# Nanobody substitutions against DNA topoisomerase IV

The target is DNA topoisomerase IV from Flavobacteriaceae, possibly a single domain of it.

Target sequence: MIKNILYTAFLSLFISSCYQPERDCEKYKTGTFKFTYEVGDTIKEGKFIRTDDYSVDYYENKVDSATVRWFNDCEFVLQDINSKTAIHYKIISTTDSSYTFQYNSAVKDPNKKLVVKTGTAIKTN

Starting nanobody, numbered sequentially along the chain: DVQLQASGGGSVQAGGSLRLSCVASQNISNALEMGWYRQVPGSQRERVALIIGALIVYAGSVEGRFTISRDNAKNSIYLQMNNLKPEDSAVYYCRARKSGNYWGQGTQVTVSS

Predicted structure:
Amino acid sequence: MIKNILYTAFLSLFISSCYQPERDCEKYKTGTFKFTYEVGDTIKEGKFIRTDDYSVDYYENKVDSATVRWFNDCEFVLQDINSKTAIHYKIISTTDSSYTFQYNSAVKDPNKKLVVKTGTAIKTN
Amino acid sequence: DVQLQASGGGSVQAGGSLRLSCVASQNISNALEMGWYRQVPGSQRERVALIIGALIVYAGSVEGRFTISRDNAKNSIYLQMNNLKPEDSAVYYCRARKSGNYWGQGTQVTVSS
């Protein structure tokens, strides 16, 4: 009796210690989102729609459209439809309704250091 | 559950025009994607025209001849098809994508030479 109770509690502790939630990037491959981004020291907000093949971003009274290409479950590139601009994105954590991401230019400039910035997207529908 | 009703198909001679309509049973202004697809027997359904927010995309074979539009007040999308060619003959389907995919029943377009 007591040995079985103690064994069960011991096993439960090991199971809890080994549990770590993974990123659920699949949940965020498509949808409507609000996001934040940095302009100097200021945090700004915008929105976007992402489908399998396209992203349409609304920010600063502008509308930008890009193609989407995923490399793996959590990394993708947005290639602007109208220019050579491409931005690499990596989802680094997820919650039930949001994700945090890193982003940087996907276009290498040998005269510039890579600048990695962060942001948060909240899924709104 | 969204129901889509497509209409406006018919028979025309090459060079003619048709206007397709698709009416949704409920508000579709928040759909991720709305559009028109077409299918000939024995082939896969192909994308013709899409609306994704402010972005509109056409298949290369119809660009400059077809125009997609929407009227949110009528829960409708349209496809104006000008300068029709025999290769445009197909069943045309409208689609709305929200959390799931919703398809209309299709409307036949037949273009004779």

All structures and binding effects here are computed rather than measured, and they could be wrong.

1. Think of V57N as a predicted downgrade to binding relative to the template, the best design so far and at present the starting nanobody. Binder V57, in CDR2, packs against target Y54, and with asparagine the model finds no reliable pose. A polar amide is probably a poorer partner for that aromatic ring than a hydrocarbon side chain.

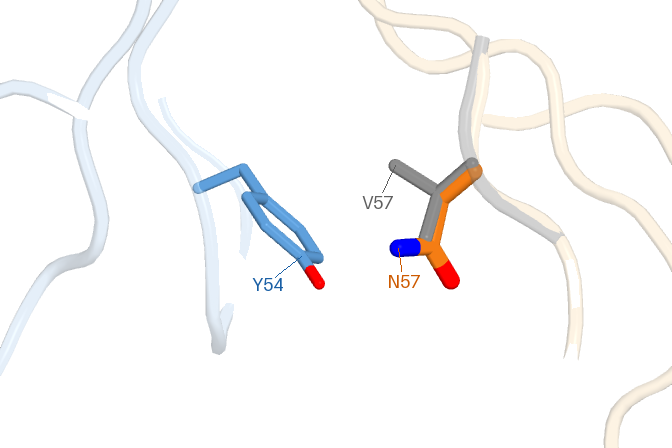
V57N overlaid on the template's pose near target Y54, with the old side chain gray, the new one orange and target residues blue. In every panel, a dashed line is a polar contact in that particular model; the text follows the consensus of the predictions, so the two can differ.

2. Model output for A54G: greatly impaired binding. Binder A54, in CDR2, rests against target Y58 and hydrogen-bonds to it through the backbone. The glycine variant cannot be placed with confidence. Glycine could still form that bond, so the cost may lie in the missing methyl group or a floppier loop.

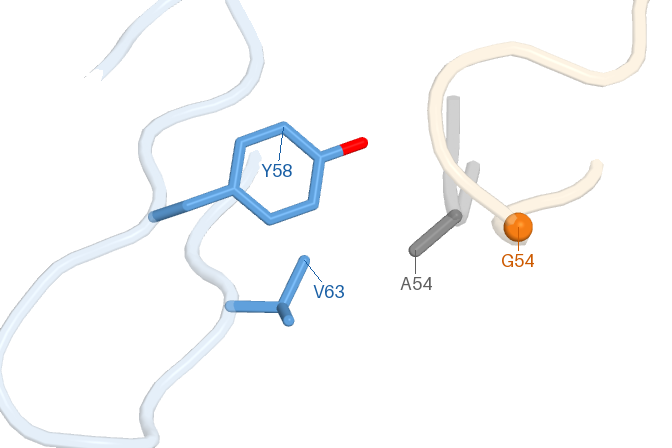
A54G with target Y58 and V63.

3. Computed for L32A with L55V: much weaker binding. In the template, L32 of CDR1 touches target G31, while L55 of CDR2 lies against target Y54, V56, S65 and I81. Shortening both leucines removes nonpolar surface and leaves no dependable pose, though this step cannot apportion the loss.

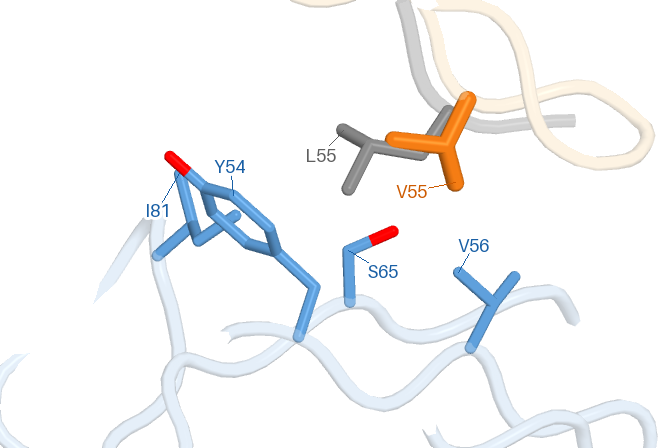
L55V overlaid on the template's pose, with target Y54, V56, S65 and I81.

4. Introducing I52D and V57F sharply lowers predicted affinity. Binder I52, in CDR2, contacts target T51, Y54 and V56, and binder V57 shares target Y54 with it. The variant's placement is uncertain. A carboxylate may be costly to bury there, and phenylalanine may crowd the tyrosine.

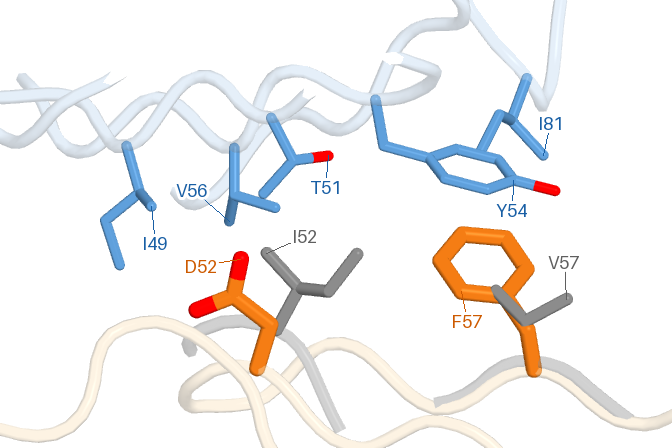
I52D and V57F overlaid on the template's pose, with target I49, T51, Y54, V56 and I81.

5. Against the template, R97Q with K98A likely wins on binding by a wide margin. In CDR3, the salt bridge from R97 to target D52 becomes a hydrogen bond from Q97, while position 98 has no steady contact before or after. A shorter, neutral donor may fit this loop of the target better, but the contacts do not explain so large a gain or show which substitution supplies it. Both enter the template.

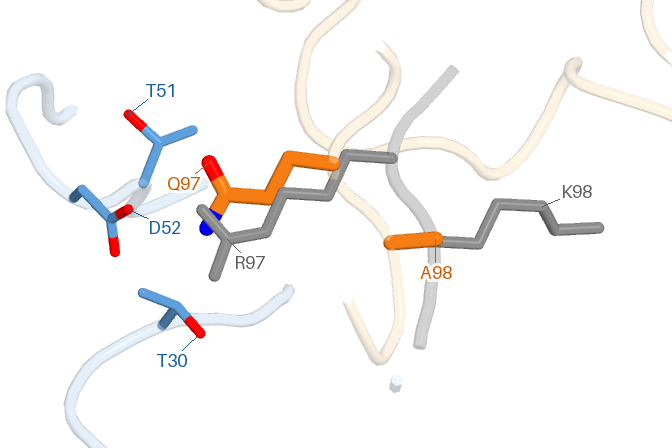
R97Q and K98A with target T30, T51 and D52.

6. The short version for A54M: likely much worse binding. Methionine keeps the backbone hydrogen bond and packing with target Y58, and binder I52 gains contacts with target I49 and Y58. However, binder L55 loses target Y54, S65 and I81. The long side chain seems to reseat CDR2 at the leucine's expense.

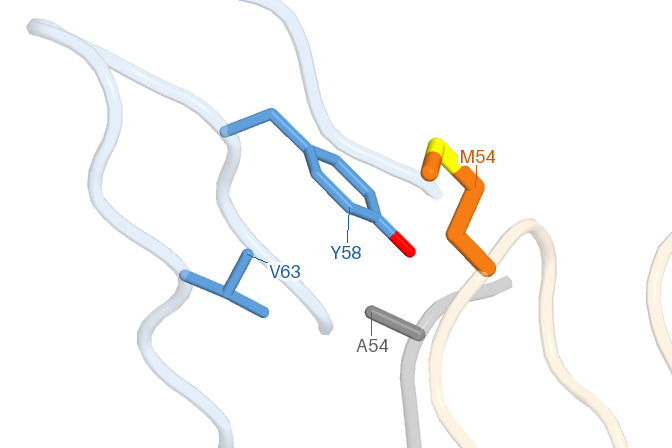
A54M with target Y58 and V63.

7. Think of L32Y with I52M as an expected downgrade to binding. Binder L32, which in this template lies against target T30, G31 and I49, gives way to a tyrosine that hydrogen-bonds to target N125. M52 keeps the isoleucine's partners and adds target I49 and S55. The pose shifts, bringing binder N30 to target Y58 and binder E33 against target T51. It also breaks the backbone bond from binder A54 to target Y58 and parts binder L55 from target V56, losses that may outweigh the gains.

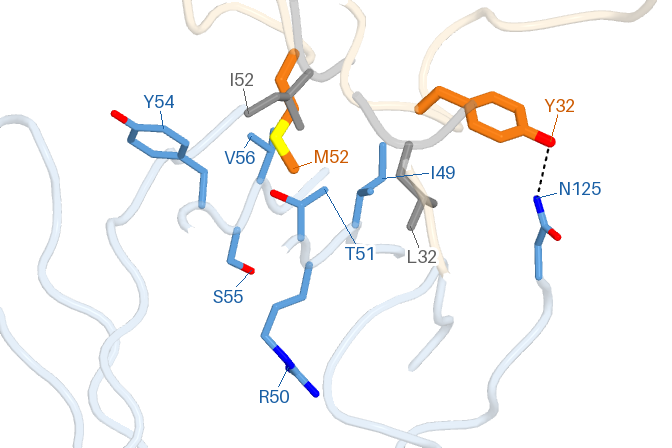
L32Y and I52M with target I49, R50, T51, Y54, S55, V56 and N125.

8. Model output for L32R with E33N: severely impaired binding. These CDR1 substitutions replace both the leucine lying on target T30, G31 and I49 and the glutamate that hydrogen-bonds to target T51. No convincing pose emerges. Arginine may be ill suited to the uncharged patch, or asparagine too short to reach the threonine.

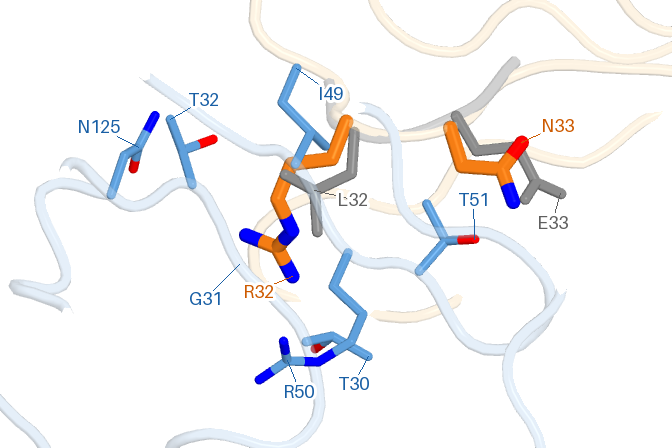
L32R and E33N with target T30, G31, T32, I49, R50, T51 and N125.

9. Computed for I52Y with A54V: far weaker binding. The template's I52 sits against target T51, Y54 and V56, and its A54 against target Y58. With both enlarged, the model cannot settle on a pose. Crowding of CDR2 against the target's strands is plausible, but neither substitution is isolated.

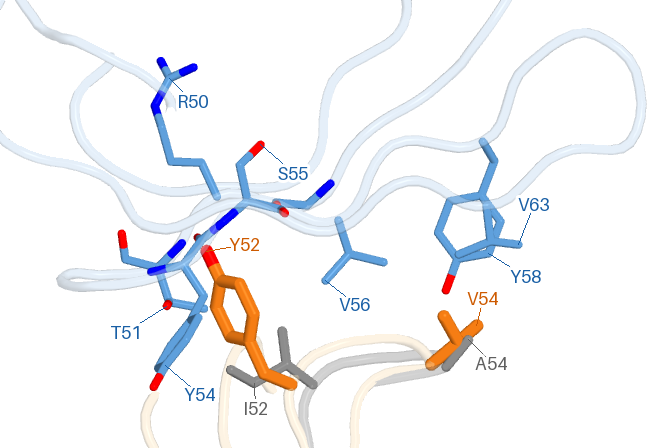
I52Y and A54V overlaid on the template's pose, with target residues including T51, Y54, V56 and Y58.

10. Introducing L55V alone greatly lowers predicted affinity, and no reliable pose remains. Valine is one carbon shorter and branches next to the backbone, so it probably cannot span target Y54, V56, S65 and I81 as leucine does. This substitution could account for step 3 by itself, leaving the effect of L32A unknown.

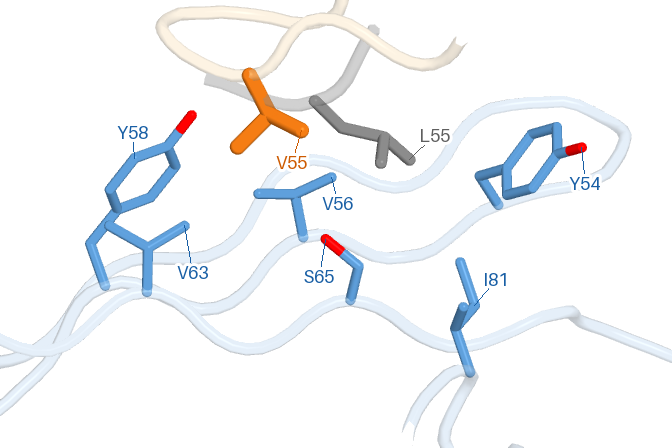
L55V with target Y54, V56, Y58, V63, S65 and I81.

11. Against the template, A31F likely wins on binding. Neither alanine nor phenylalanine at this CDR1 position touches the target steadily, so the contacts offer no explanation. An indirect effect on loop shape is possible. F31 is carried forward.

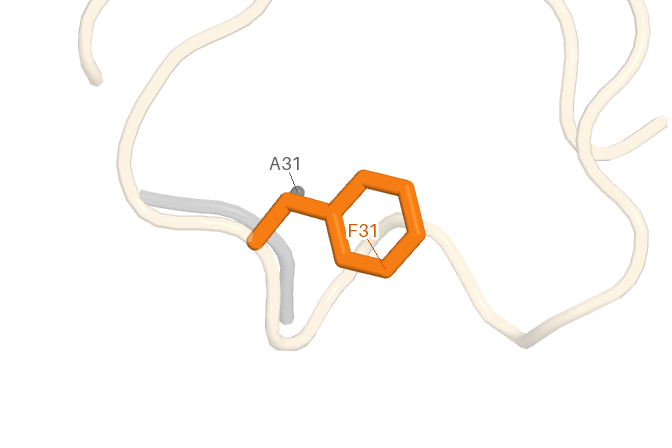
A31F, with no target residue close enough to be drawn.

12. The short version for I52V with L55I: likely far worse binding. Binder I52 now contacts target I49, T51, Y54 and V56, of which valine keeps only the last two. At binder position 55, isoleucine holds target V56 but loses Y54, S65 and I81. Since leucine and isoleucine are isomers, shape appears to matter here beyond hydrophobicity, although the valine may contribute.

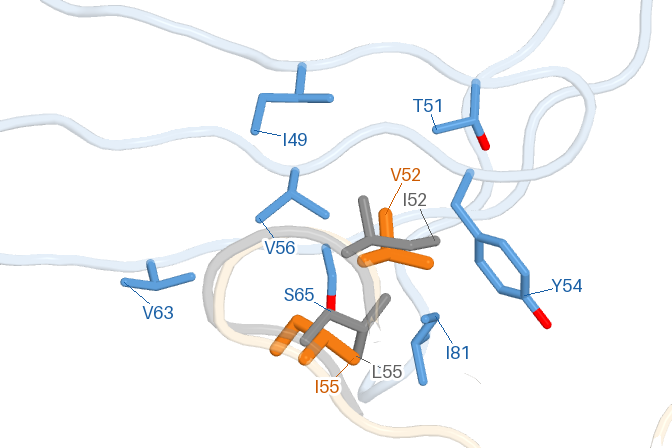
I52V and L55I with target I49, T51, Y54, V56, V63, S65 and I81.

13. Think of L55R as a large predicted downgrade to binding. Arginine stays against target V56 and hydrogen-bonds to target S65, but gives up target Y54 and I81. Binder I52 gains a backbone bond to target Y58, while binder A54 stops packing on that ring. The new polar contacts apparently cannot replace leucine's nonpolar fit.

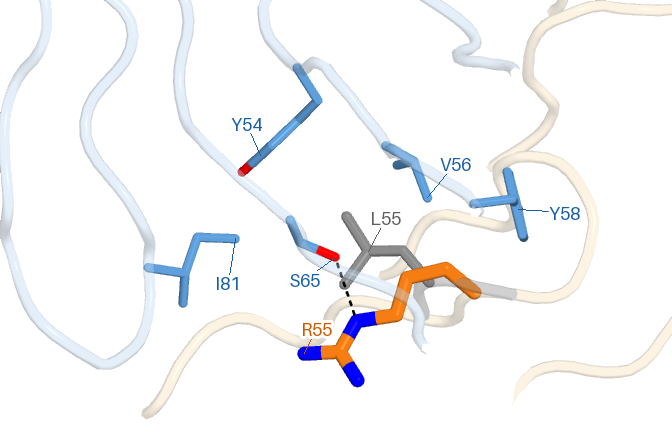
L55R with target Y54, V56, Y58, S65 and I81.

14. Model output for L32F with L50I: strongly impaired binding. F32 keeps target T30 and G31, trading I49 for T32 and N125. Position 50, in CDR2, packs against target Y54 with either side chain. Elsewhere, framework R47 loses its hydrogen bond to target Y54, and binder Q97 loses its contact with target T51 and its bond to the backbone of target D52. The damage may thus come from disturbing neighboring contacts, through either substitution.

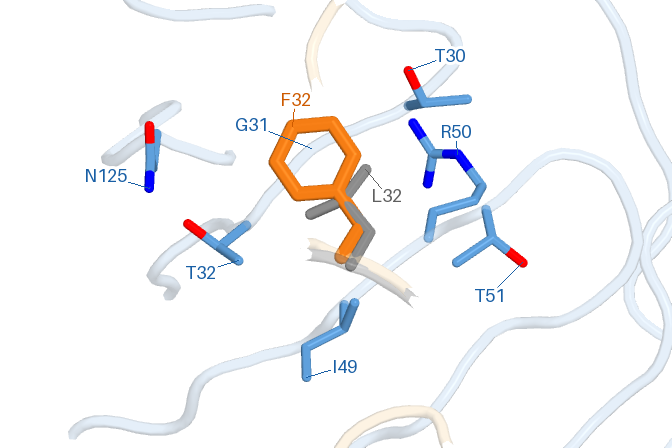
L32F with target T30, G31, T32, I49, R50, T51 and N125.

15. Computed for I52V with A54I: essentially unaltered binding, so the template stays. Binder V52 retains target I49, T51 and V56 but releases Y54. Binder I54 keeps the backbone bond to target Y58 and moves its packing to target V63. Position 54 can therefore take a larger residue, at least alongside V52. The tie also points to L55I as the likelier liability in step 12.

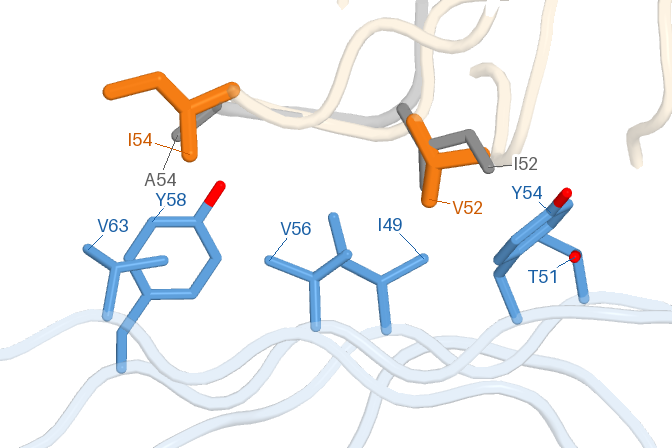
I52V and A54I with target I49, T51, Y54, V56, Y58 and V63.

16. Introducing I52V and V57I raises predicted affinity. Binder V52 again holds target I49, T51 and V56 without Y54, and binder I57 packs against that tyrosine as V57 did. Moving one carbon's worth of bulk from position 52 to 57 may improve the fit around the ring, though the individual effects are unresolved. Both substitutions join the template.

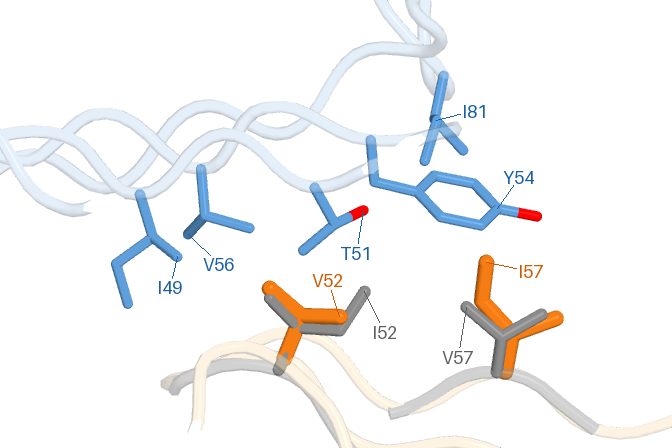
I52V and V57I with target I49, T51, Y54, V56 and I81.

17. Against the template, L55G with Q97S likely loses heavily on binding, and the pose becomes uncertain. Glycine removes the side chain that spans target Y54, V56, S65 and I81. Serine shortens the glutamine that packs against target T51 and D52 and hydrogen-bonds to the latter's side chain and backbone. Earlier results at position 55 suggest that glycine alone could suffice.

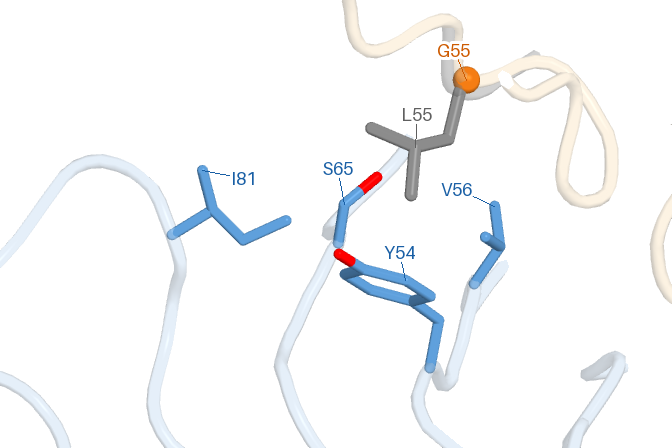
L55G overlaid on the template's pose, with target Y54, V56, S65 and I81.

18. The short version for L32T with Q97S: likely much worse binding. Binder T32 keeps target G31 and I49 but loses T30, and binder S97 makes no steady contact, presumably for lack of reach. Binder E33 gains packing on target T51, while binder R47 loses its packing on target Y54. The missing bonds to target D52 are a plausible cause, but the threonine may share the blame.

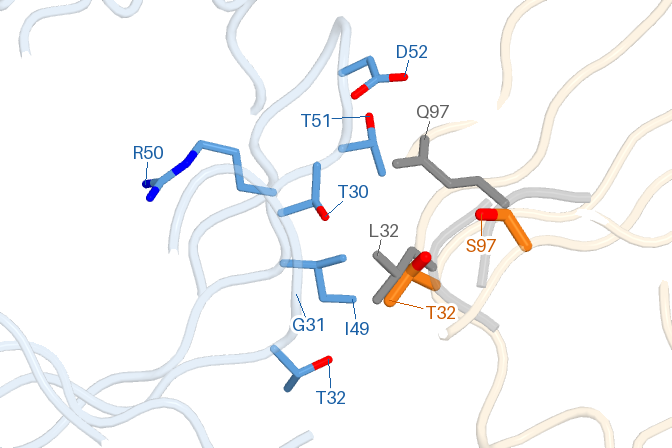
L32T and Q97S with target T30, G31, T32, I49, R50, T51 and D52.

19. Think of V52T with G53V as a major predicted downgrade to binding. Threonine puts a hydroxyl where binder V52 meets target I49, T51 and V56. Valine adds bulk where binder G53 only grazes target I49 and Y58. The model yields no trustworthy pose, perhaps because of buried polarity, a strained CDR2 backbone, or both.

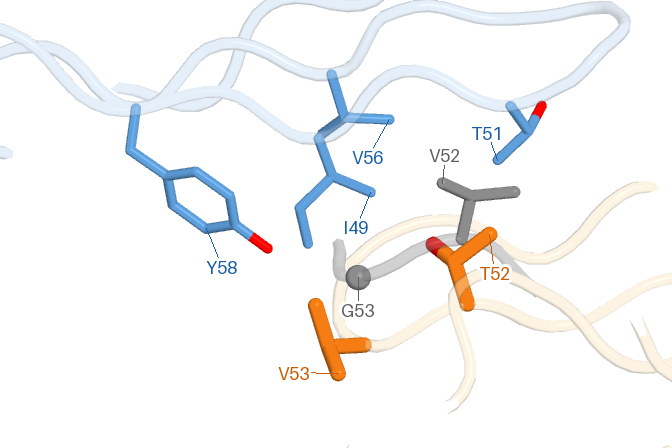
V52T and G53V with target I49, T51, V56 and Y58.

The best design is the template from step 16, carrying A31F, I52V, V57I, R97Q and K98A. It has a confidently modelled interface and is predicted to bind far better than the starting nanobody.

Final sequence: DVQLQASGGGSVQAGGSLRLSCVASQNISNFLEMGWYRQVPGSQRERVALIVGALIIYAGSVEGRFTISRDNAKNSIYLQMNNLKPEDSAVYYCRAQASGNYWGQGTQVTVSS

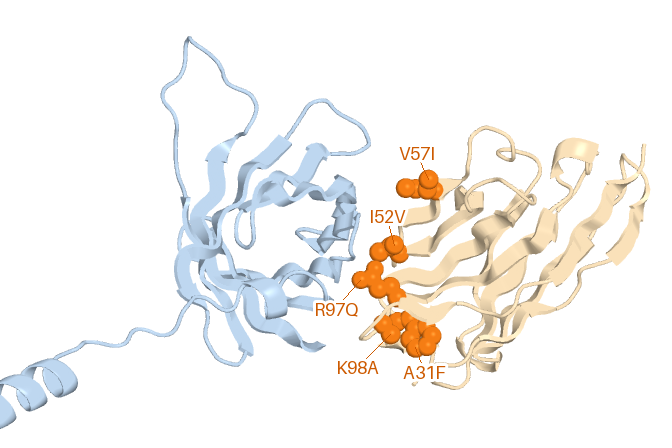
The final complex, with the target pale blue, the binder pale orange and side chains that differ from the start as orange spheres.

Against this target, the predictions favor a compact, nonpolar CDR2 lying across the strands. Leucine at binder position 55 spans target Y54, V56, S65 and I81, and every variant replacing it fares far worse. Valine at 52, against target I49, T51 and V56, pairs well with isoleucine at 57, which joins binder L50 and R47 around target Y54. Alanine at 54 suits target Y58, with isoleucine tolerated alongside V52.

Around that core, the predictions favor leucine at 32 against target T30, G31 and I49, and glutamine at 97, together with A98, for hydrogen bonding to target D52. The final model adds hydrogen bonds from binder N30, E33 and N101 to target N125, T51 and D52, respectively. F31 helps without steady contact.

The models argue against polar or charged side chains in the CDR2 core and against glycine or methionine at 54. Replacing L32, adding bulk at 52 or 53, and shortening Q97 also look unfavorable, though these appear only in paired substitutions. Above all, the predictions discourage adding a new contact at the cost of the packing around binder L55.